The starting design was a 64-residue minibinder, three helices followed by a tail of six phenylalanines, set against a bacterial DUF4440 domain-containing protein.

Target sequence: MSNDEQAIRTLIDTWMSASRRGDTAVVLDLMTDDVVFMTPGRPPFGKVAFAAMSAQMQNVQMEGTAEIEELQVAGDWAFVRNHLNITIRPPGEAAPVHYAGYTLTILRKDASGRWRLSRDANLVAPKV

Starting sequence: SKKKKRLKALKKWLKDQIEKAAEKNGDAVAELASYLLTELDEAGDDEEKVHRIFFFLVFFFFFF

Predicted starting complex, target first:
Amino acid sequence: MSNDEQAIRTLIDTWMSASRRGDTAVVLDLMTDDVVFMTPGRPPFGKVAFAAMSAQMQNVQMEGTAEIEELQVAGDWAFVRNHLNITIRPPGEAAPVHYAGYTLTILRKDASGRWRLSRDANLVAPKV
Amino acid sequence: SKKKKRLKALKKWLKDQIEKAAEKNGDAVAELASYLLTELDEAGDDEEKVHRIFFFLVFFFFFF
């Protein structure tokens, strides 16, 4: 039996899989049209900026894990607190760079029952 | 040094990607691109600052 929690876990898995293969169209379809992304020290940005910048990052080698620390569903909205561990190889002859930290994600369920990411605060930073 | 040379290469690559995004998308990303280019220039040789910009841009692929 499918439920809202399972749908959200599936959304996260789909996002990560699509991102690894560079399938930006899938990732864009997992967010609301009015999505807002927030990172420390920079202006918030939305879906158009996400699409524009993601198109430039196809050649980056990246791996990592996302661990759901908390998931709460309340009607047509939910939040997820993730802990991320990410290793990225910058282009060229660069040693890998390690990042870790938490994100807080708000999701909305639309009238058809489909969940999408609506707001995201990302606190991931370079490890020491 | 090799570390400084790698950092300069990363900075150039980041600048190129930000500028290409702005060229292809005009006003939609102009404010963000301008902000990031200024931040990248002001980072100088500060490896941590450059890598925070790099992670910010890679974020657009992989995680929320």

Its first two helices leaned on the target's helix around Ala52 and Met53, and binder Glu39 formed a salt bridge with target Arg42. The third helix and the tail, which spanned Phe59 to Phe64, ran into a largely hydrophobic pocket, reaching target Trp15 and Leu117. All structures and outcomes here, whether gains, losses or ties, are computational predictions rather than measurements. Each variant mutated the best binder so far, the parent.

Ala28Gln with Phe60Leu ranked level with the parent, which was kept. Gln28 reached target Val48 more fully. In the tail, Leu60 gave up target Ser54 but held Phe45, Phe50 and Met53, suggesting that this spot did not require a ring.

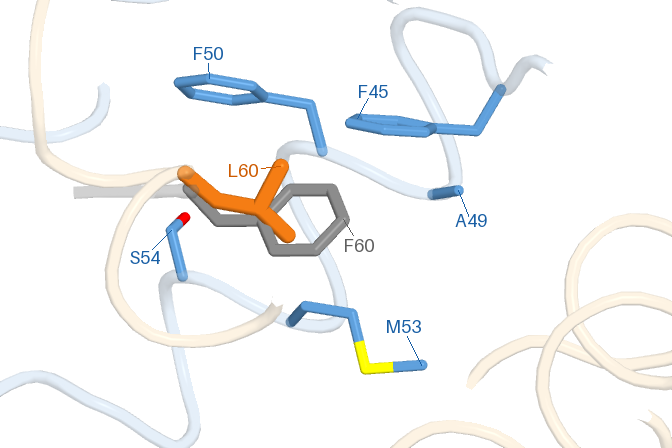
Phe60Leu near target Phe45, Phe50, Met53 and Ser54, with the old side chain gray, the new one orange and target residues blue. These views use one predicted model apiece and draw its polar contacts as dashes; the discussion ignores those that don't recur across predictions.

Val29Glu, Glu48Ser and Leu57Arg together ranked lower, and the variant could not be placed reliably on the target. Val29 had touched target Ala49, and Leu57 target Met53 and Met57. Putting charges at two nonpolar contacts may have been the cost.

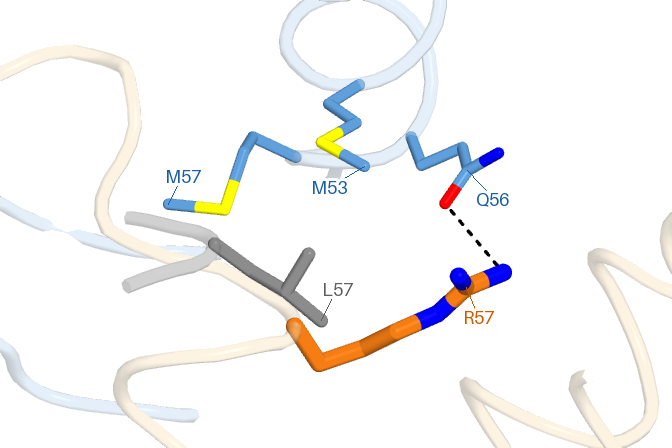
Leu57Arg with target Met53, Gln56 and Met57.

Ala21Trp, Phe54Leu and Phe59Tyr left predicted affinity about unchanged. Trp21, in the first helix, spread over target Ala52, Met53 and Gln56, while Leu54 traded target Pro90 for Val97. Tyr59's hydroxyl offered a hydrogen bond to target Asp120, but binder Phe63 lost target Leu84 and Ile86, perhaps offsetting the gains.

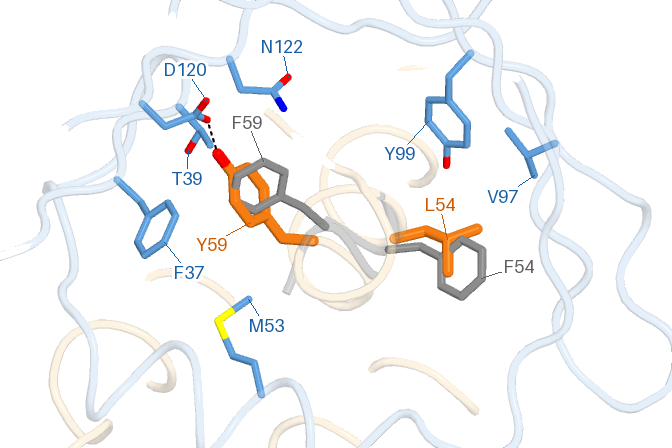
Phe59Tyr and Phe54Leu with target Phe37, Val97, Asp120 and Asn122.

Ile53Val, Phe60Tyr and Phe62Leu were computed to be neutral. Position 53 still only grazed target Arg42. Tyr60 left target Phe50, Met53 and Ser54 for Thr39, Asn122 and a hydrogen bond to the Val124 backbone, while Leu62 kept target Met62. The tail seemed able to rearrange without net benefit.

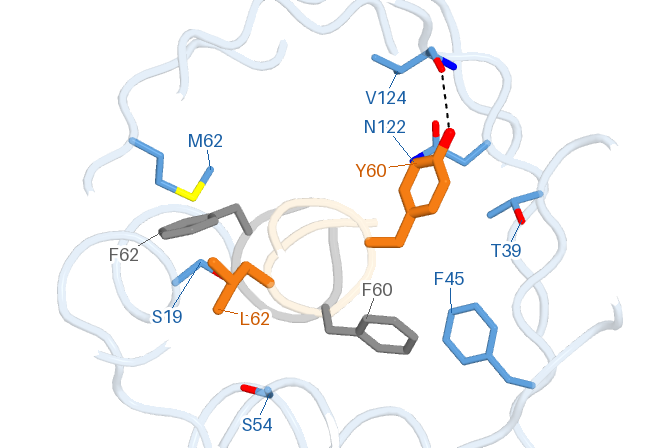
Phe62Leu and Phe60Tyr with target Ser19, Thr39, Met62 and Val124.

Leu36Trp with Ile53Leu was predicted to bind much more tightly and became the parent. In the second helix, Leu36 had hardly reached target Met53, whereas Trp36 rested against it. Leu53 stayed marginal beside target Arg42. A broad indole on a flexible methionine is a plausible source of the gain, though the two mutations were never separated.

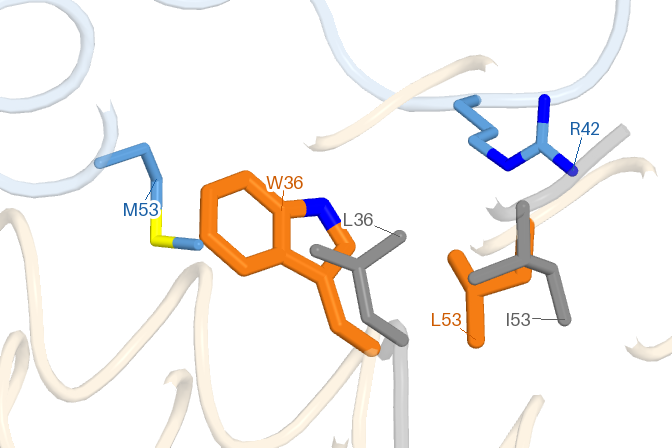
Leu36Trp and Ile53Leu with target Arg42 and Met53.

With Ala21Lys and Phe55Leu, predicted affinity fell sharply. Lys21 moved from target Ala52 to Met53 and Met57, bringing a charge near nonpolar surface. In the third helix, Phe55 had spanned target Ile88, Tyr99 and Val124, and the smaller leucine lost Ile88. Either change could have hurt.

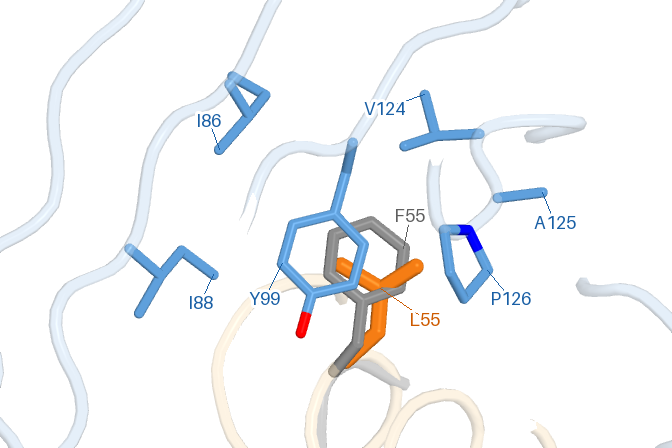
Phe55Leu with target Ile88, Tyr99 and Val124.

Leu32Ile with Phe59Trp ranked far lower. Leu32 had lain against target Pro43 and Phe45, but the isoleucine, branched nearer the backbone, only skimmed that region. Trp59 left target Leu84, Ile86 and Val124 for Phe37 and Asp120, possibly because its larger ring could not fit the old position.

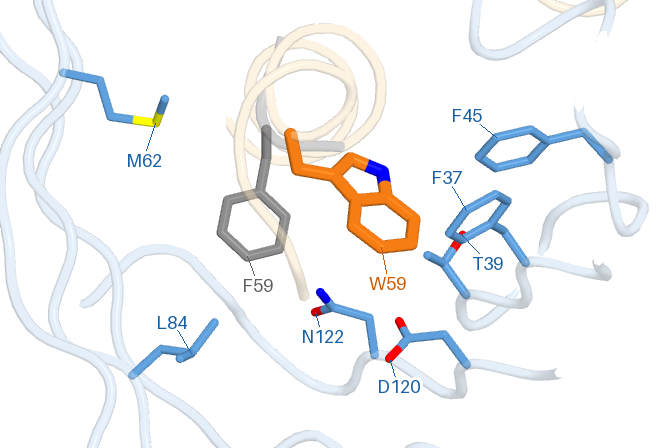
Phe59Trp with target Phe37, Leu84, Asp120 and Asn122.

Trp13Asn with Phe55Met was computed to be unfavorable. Trp13, in the first helix, had covered target Met57, Val60 and Pro91, while the small, polar asparagine merely brushed Pro91. Met55 retained only target Tyr99. Both mutations thus gave up hydrophobic coverage.

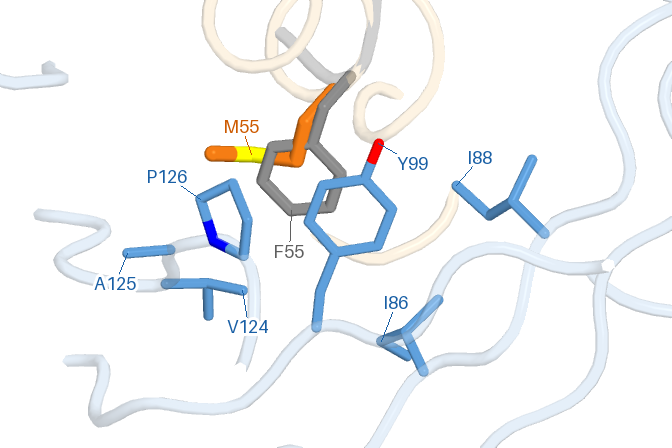
Phe55Met with target Ile88, Tyr99 and Val124.

Phe62Met with Phe64Asn was predicted to bind more weakly. The new methionine kept target Met62 but lost backbone hydrogen bonds to target Trp15 and Ser19. At the tail's tip, Asn64 lost target Trp15 and Leu117, probably being too small and polar for that recess.

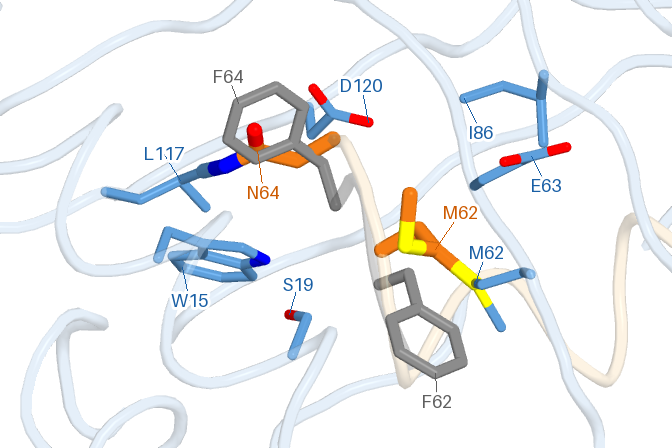
Phe64Asn and Phe62Met with target Trp15, Ser19, Met62 and Leu117.

Predicted affinity decreased with Glu47Asp and Leu57Met, both in the third helix. Asp47 no longer sat near the like charge of target Glu93, which should have helped, and position 57 switched from target Met53 to Met57. These contacts do not clearly explain the loss.

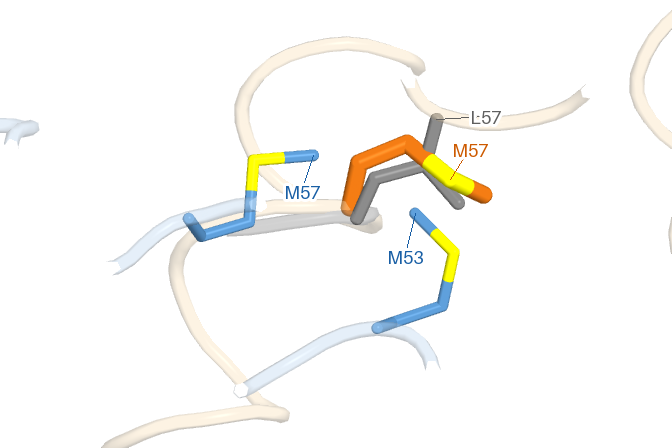
Leu57Met with target Met53 and Met57.

Asn25Ile, Phe55Asn and Phe60Trp were computed to be strongly unfavorable. Ile25 added target Val48, but Asn55 lost target Ile88 and Val124. Trp60 made only glancing contact with target Phe45 and Phe50, where phenylalanine had nestled. Poorer fit at these two sites likely outweighed the addition.

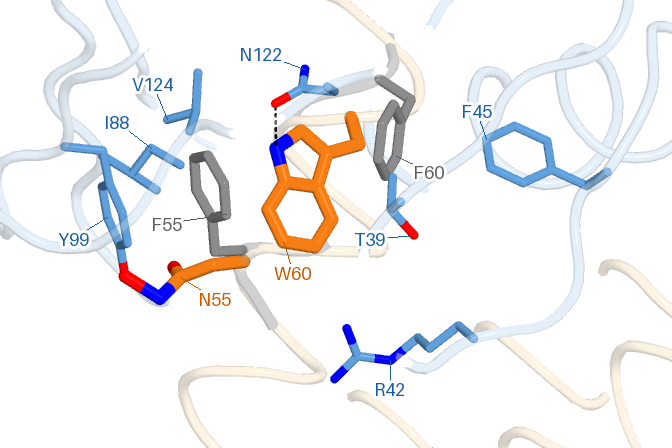
Phe60Trp and Phe55Asn with target Phe45, Ile88, Tyr99 and Val124.

Ala21Arg with Arg52Met ranked much lower. Arg21 shifted from target Ala52 to Met53 and Ala55, while Met52 kept target Pro126 and added Ala125. The contacts reveal little, although, as with lysine, the charge at position 21 had no acidic partner.

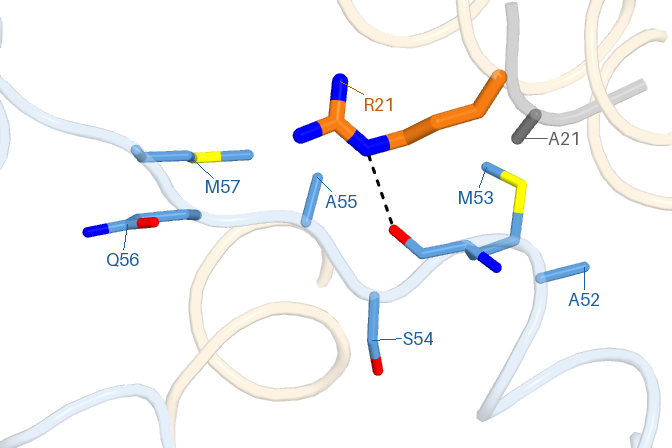
Ala21Arg with target Ala52, Met53 and Ala55.

For Ala9Ser, Ala21Leu and Asn25Gln, all in the first helix, predicted affinity dropped steeply. Position 9 remained off the interface, Gln25 kept target Ala52, and Leu21 added target Met53 and Gln56. The cause was unclear, though binder Val29 lost target Val48 and Ala52, and binder Leu32 lost target Phe45.

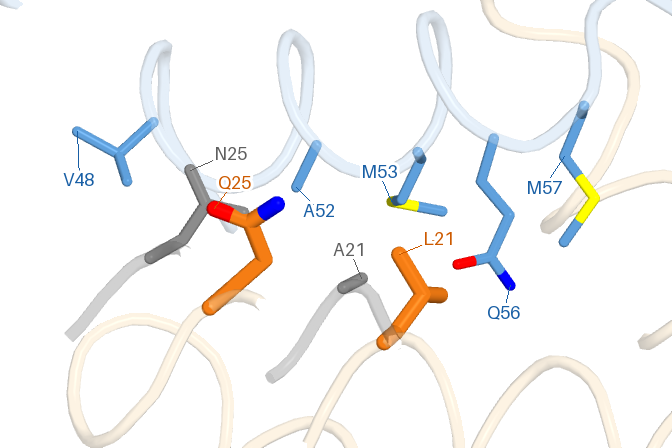
Ala21Leu and Asn25Gln with target Ala52, Met53 and Gln56.

With Ala21Leu and Phe60His, predicted affinity rose, and both were carried forward. Leu21 again covered target Ala52, Met53 and Gln56, and binder Gln17 hydrogen-bonded to Gln56. The smaller, more polar His60 left target Thr39, Phe45 and Asn122 to sit by Phe50 and Met53. Leu21 had made the same contacts in the previous variant, so its companions apparently decided the difference.

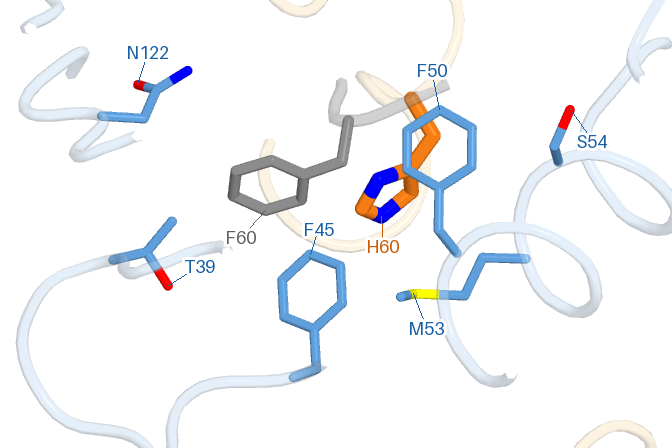
Phe60His with target Thr39, Phe45, Phe50 and Met53.

Arg6Glu, Glu48Asp and Phe59Ser ranked higher and gave a new parent. Glu6 exchanged a salt bridge with target Glu93 for contact with Ala94, Asp48 drew back from target Pro126, and Ser59 gave up target Leu84 and Ile86. Such losses do not explain a gain. A less crowded tail may have settled better, since binder Phe64 acquired a backbone hydrogen bond to target Asn82.

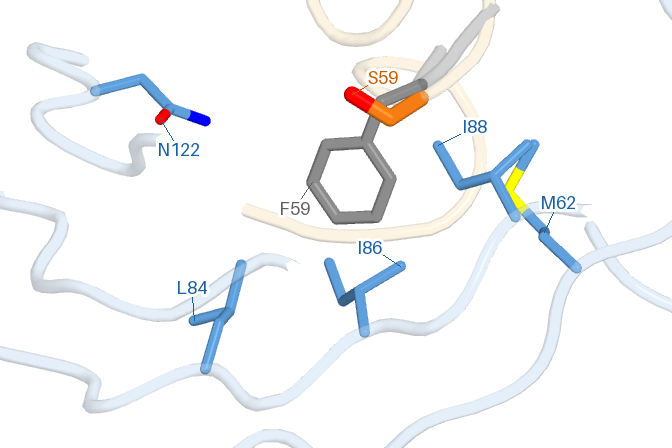
Phe59Ser with target Met62, Leu84, Ile86 and Ile88.

Leu32Gln with Glu39Phe was predicted to bind far more weakly. Polar Gln32 lost target Phe45, and Phe39 broke the salt bridge with target Arg42 without finding a lasting replacement. The second helix had lost two chemically well-matched contacts at once.

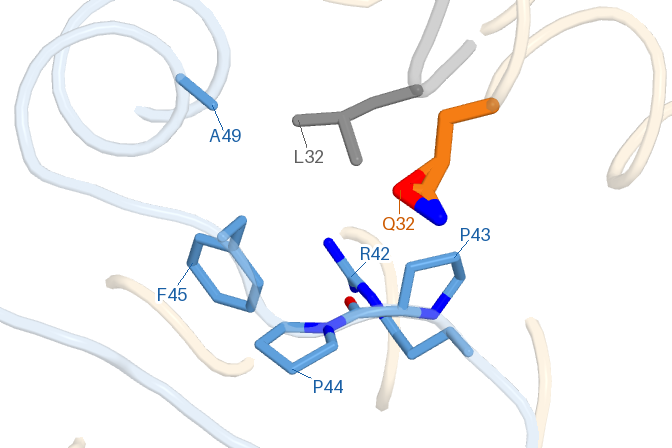
Leu32Gln with target Arg42, Pro43 and Phe45.

The best design overall therefore carried Arg6Glu, Ala21Leu, Leu36Trp, Glu48Asp, Ile53Leu, Phe59Ser and Phe60His. It ranked far above the start, with a confidently modelled interface.

Final sequence: SKKKKELKALKKWLKDQIEKLAEKNGDAVAELASYWLTELDEAGDDEDKVHRLFFFLVSHFFFF

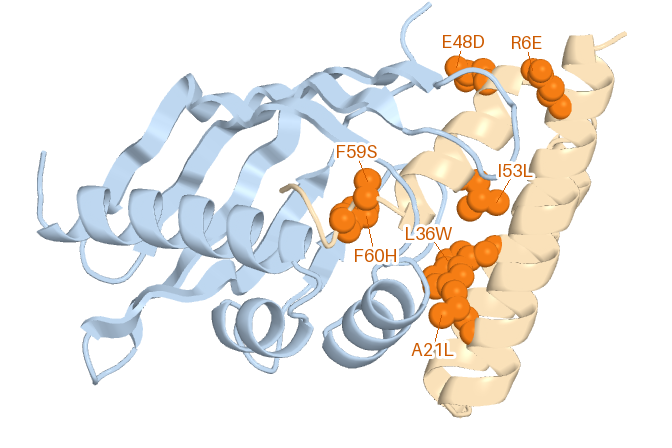
The whole final complex, with the target pale blue, the binder pale orange and side chains that differ from the start as orange spheres.

Because mutations always came in groups, lessons about single positions remain inferences. The predictions favored broad hydrophobic coverage: binder Trp36 and Leu21 on target Met53, Trp13 over target Met57, Val60 and Pro91, Leu32 on target Phe45, and Phe55 against target Tyr99 and Val124. In the tail, they favored keeping Phe61 through Phe64, with the last ring beside target Trp15 and Leu117, while smaller, polar residues were accepted at 59 and 60. Useful polar partners appeared to be binder Glu39 for target Arg42, Gln17 for target Gln56, and the His51 backbone for target Tyr99.

The predictions argued against charges at binder positions 21, 29 and 57, tryptophan at 59 or 60, and asparagine at 13 or 64. Every variant that replaced Leu32, Phe55 or Leu57 ranked lower. Above all, the predictions favored a binder that covered the target's nonpolar patches without overfilling its pocket.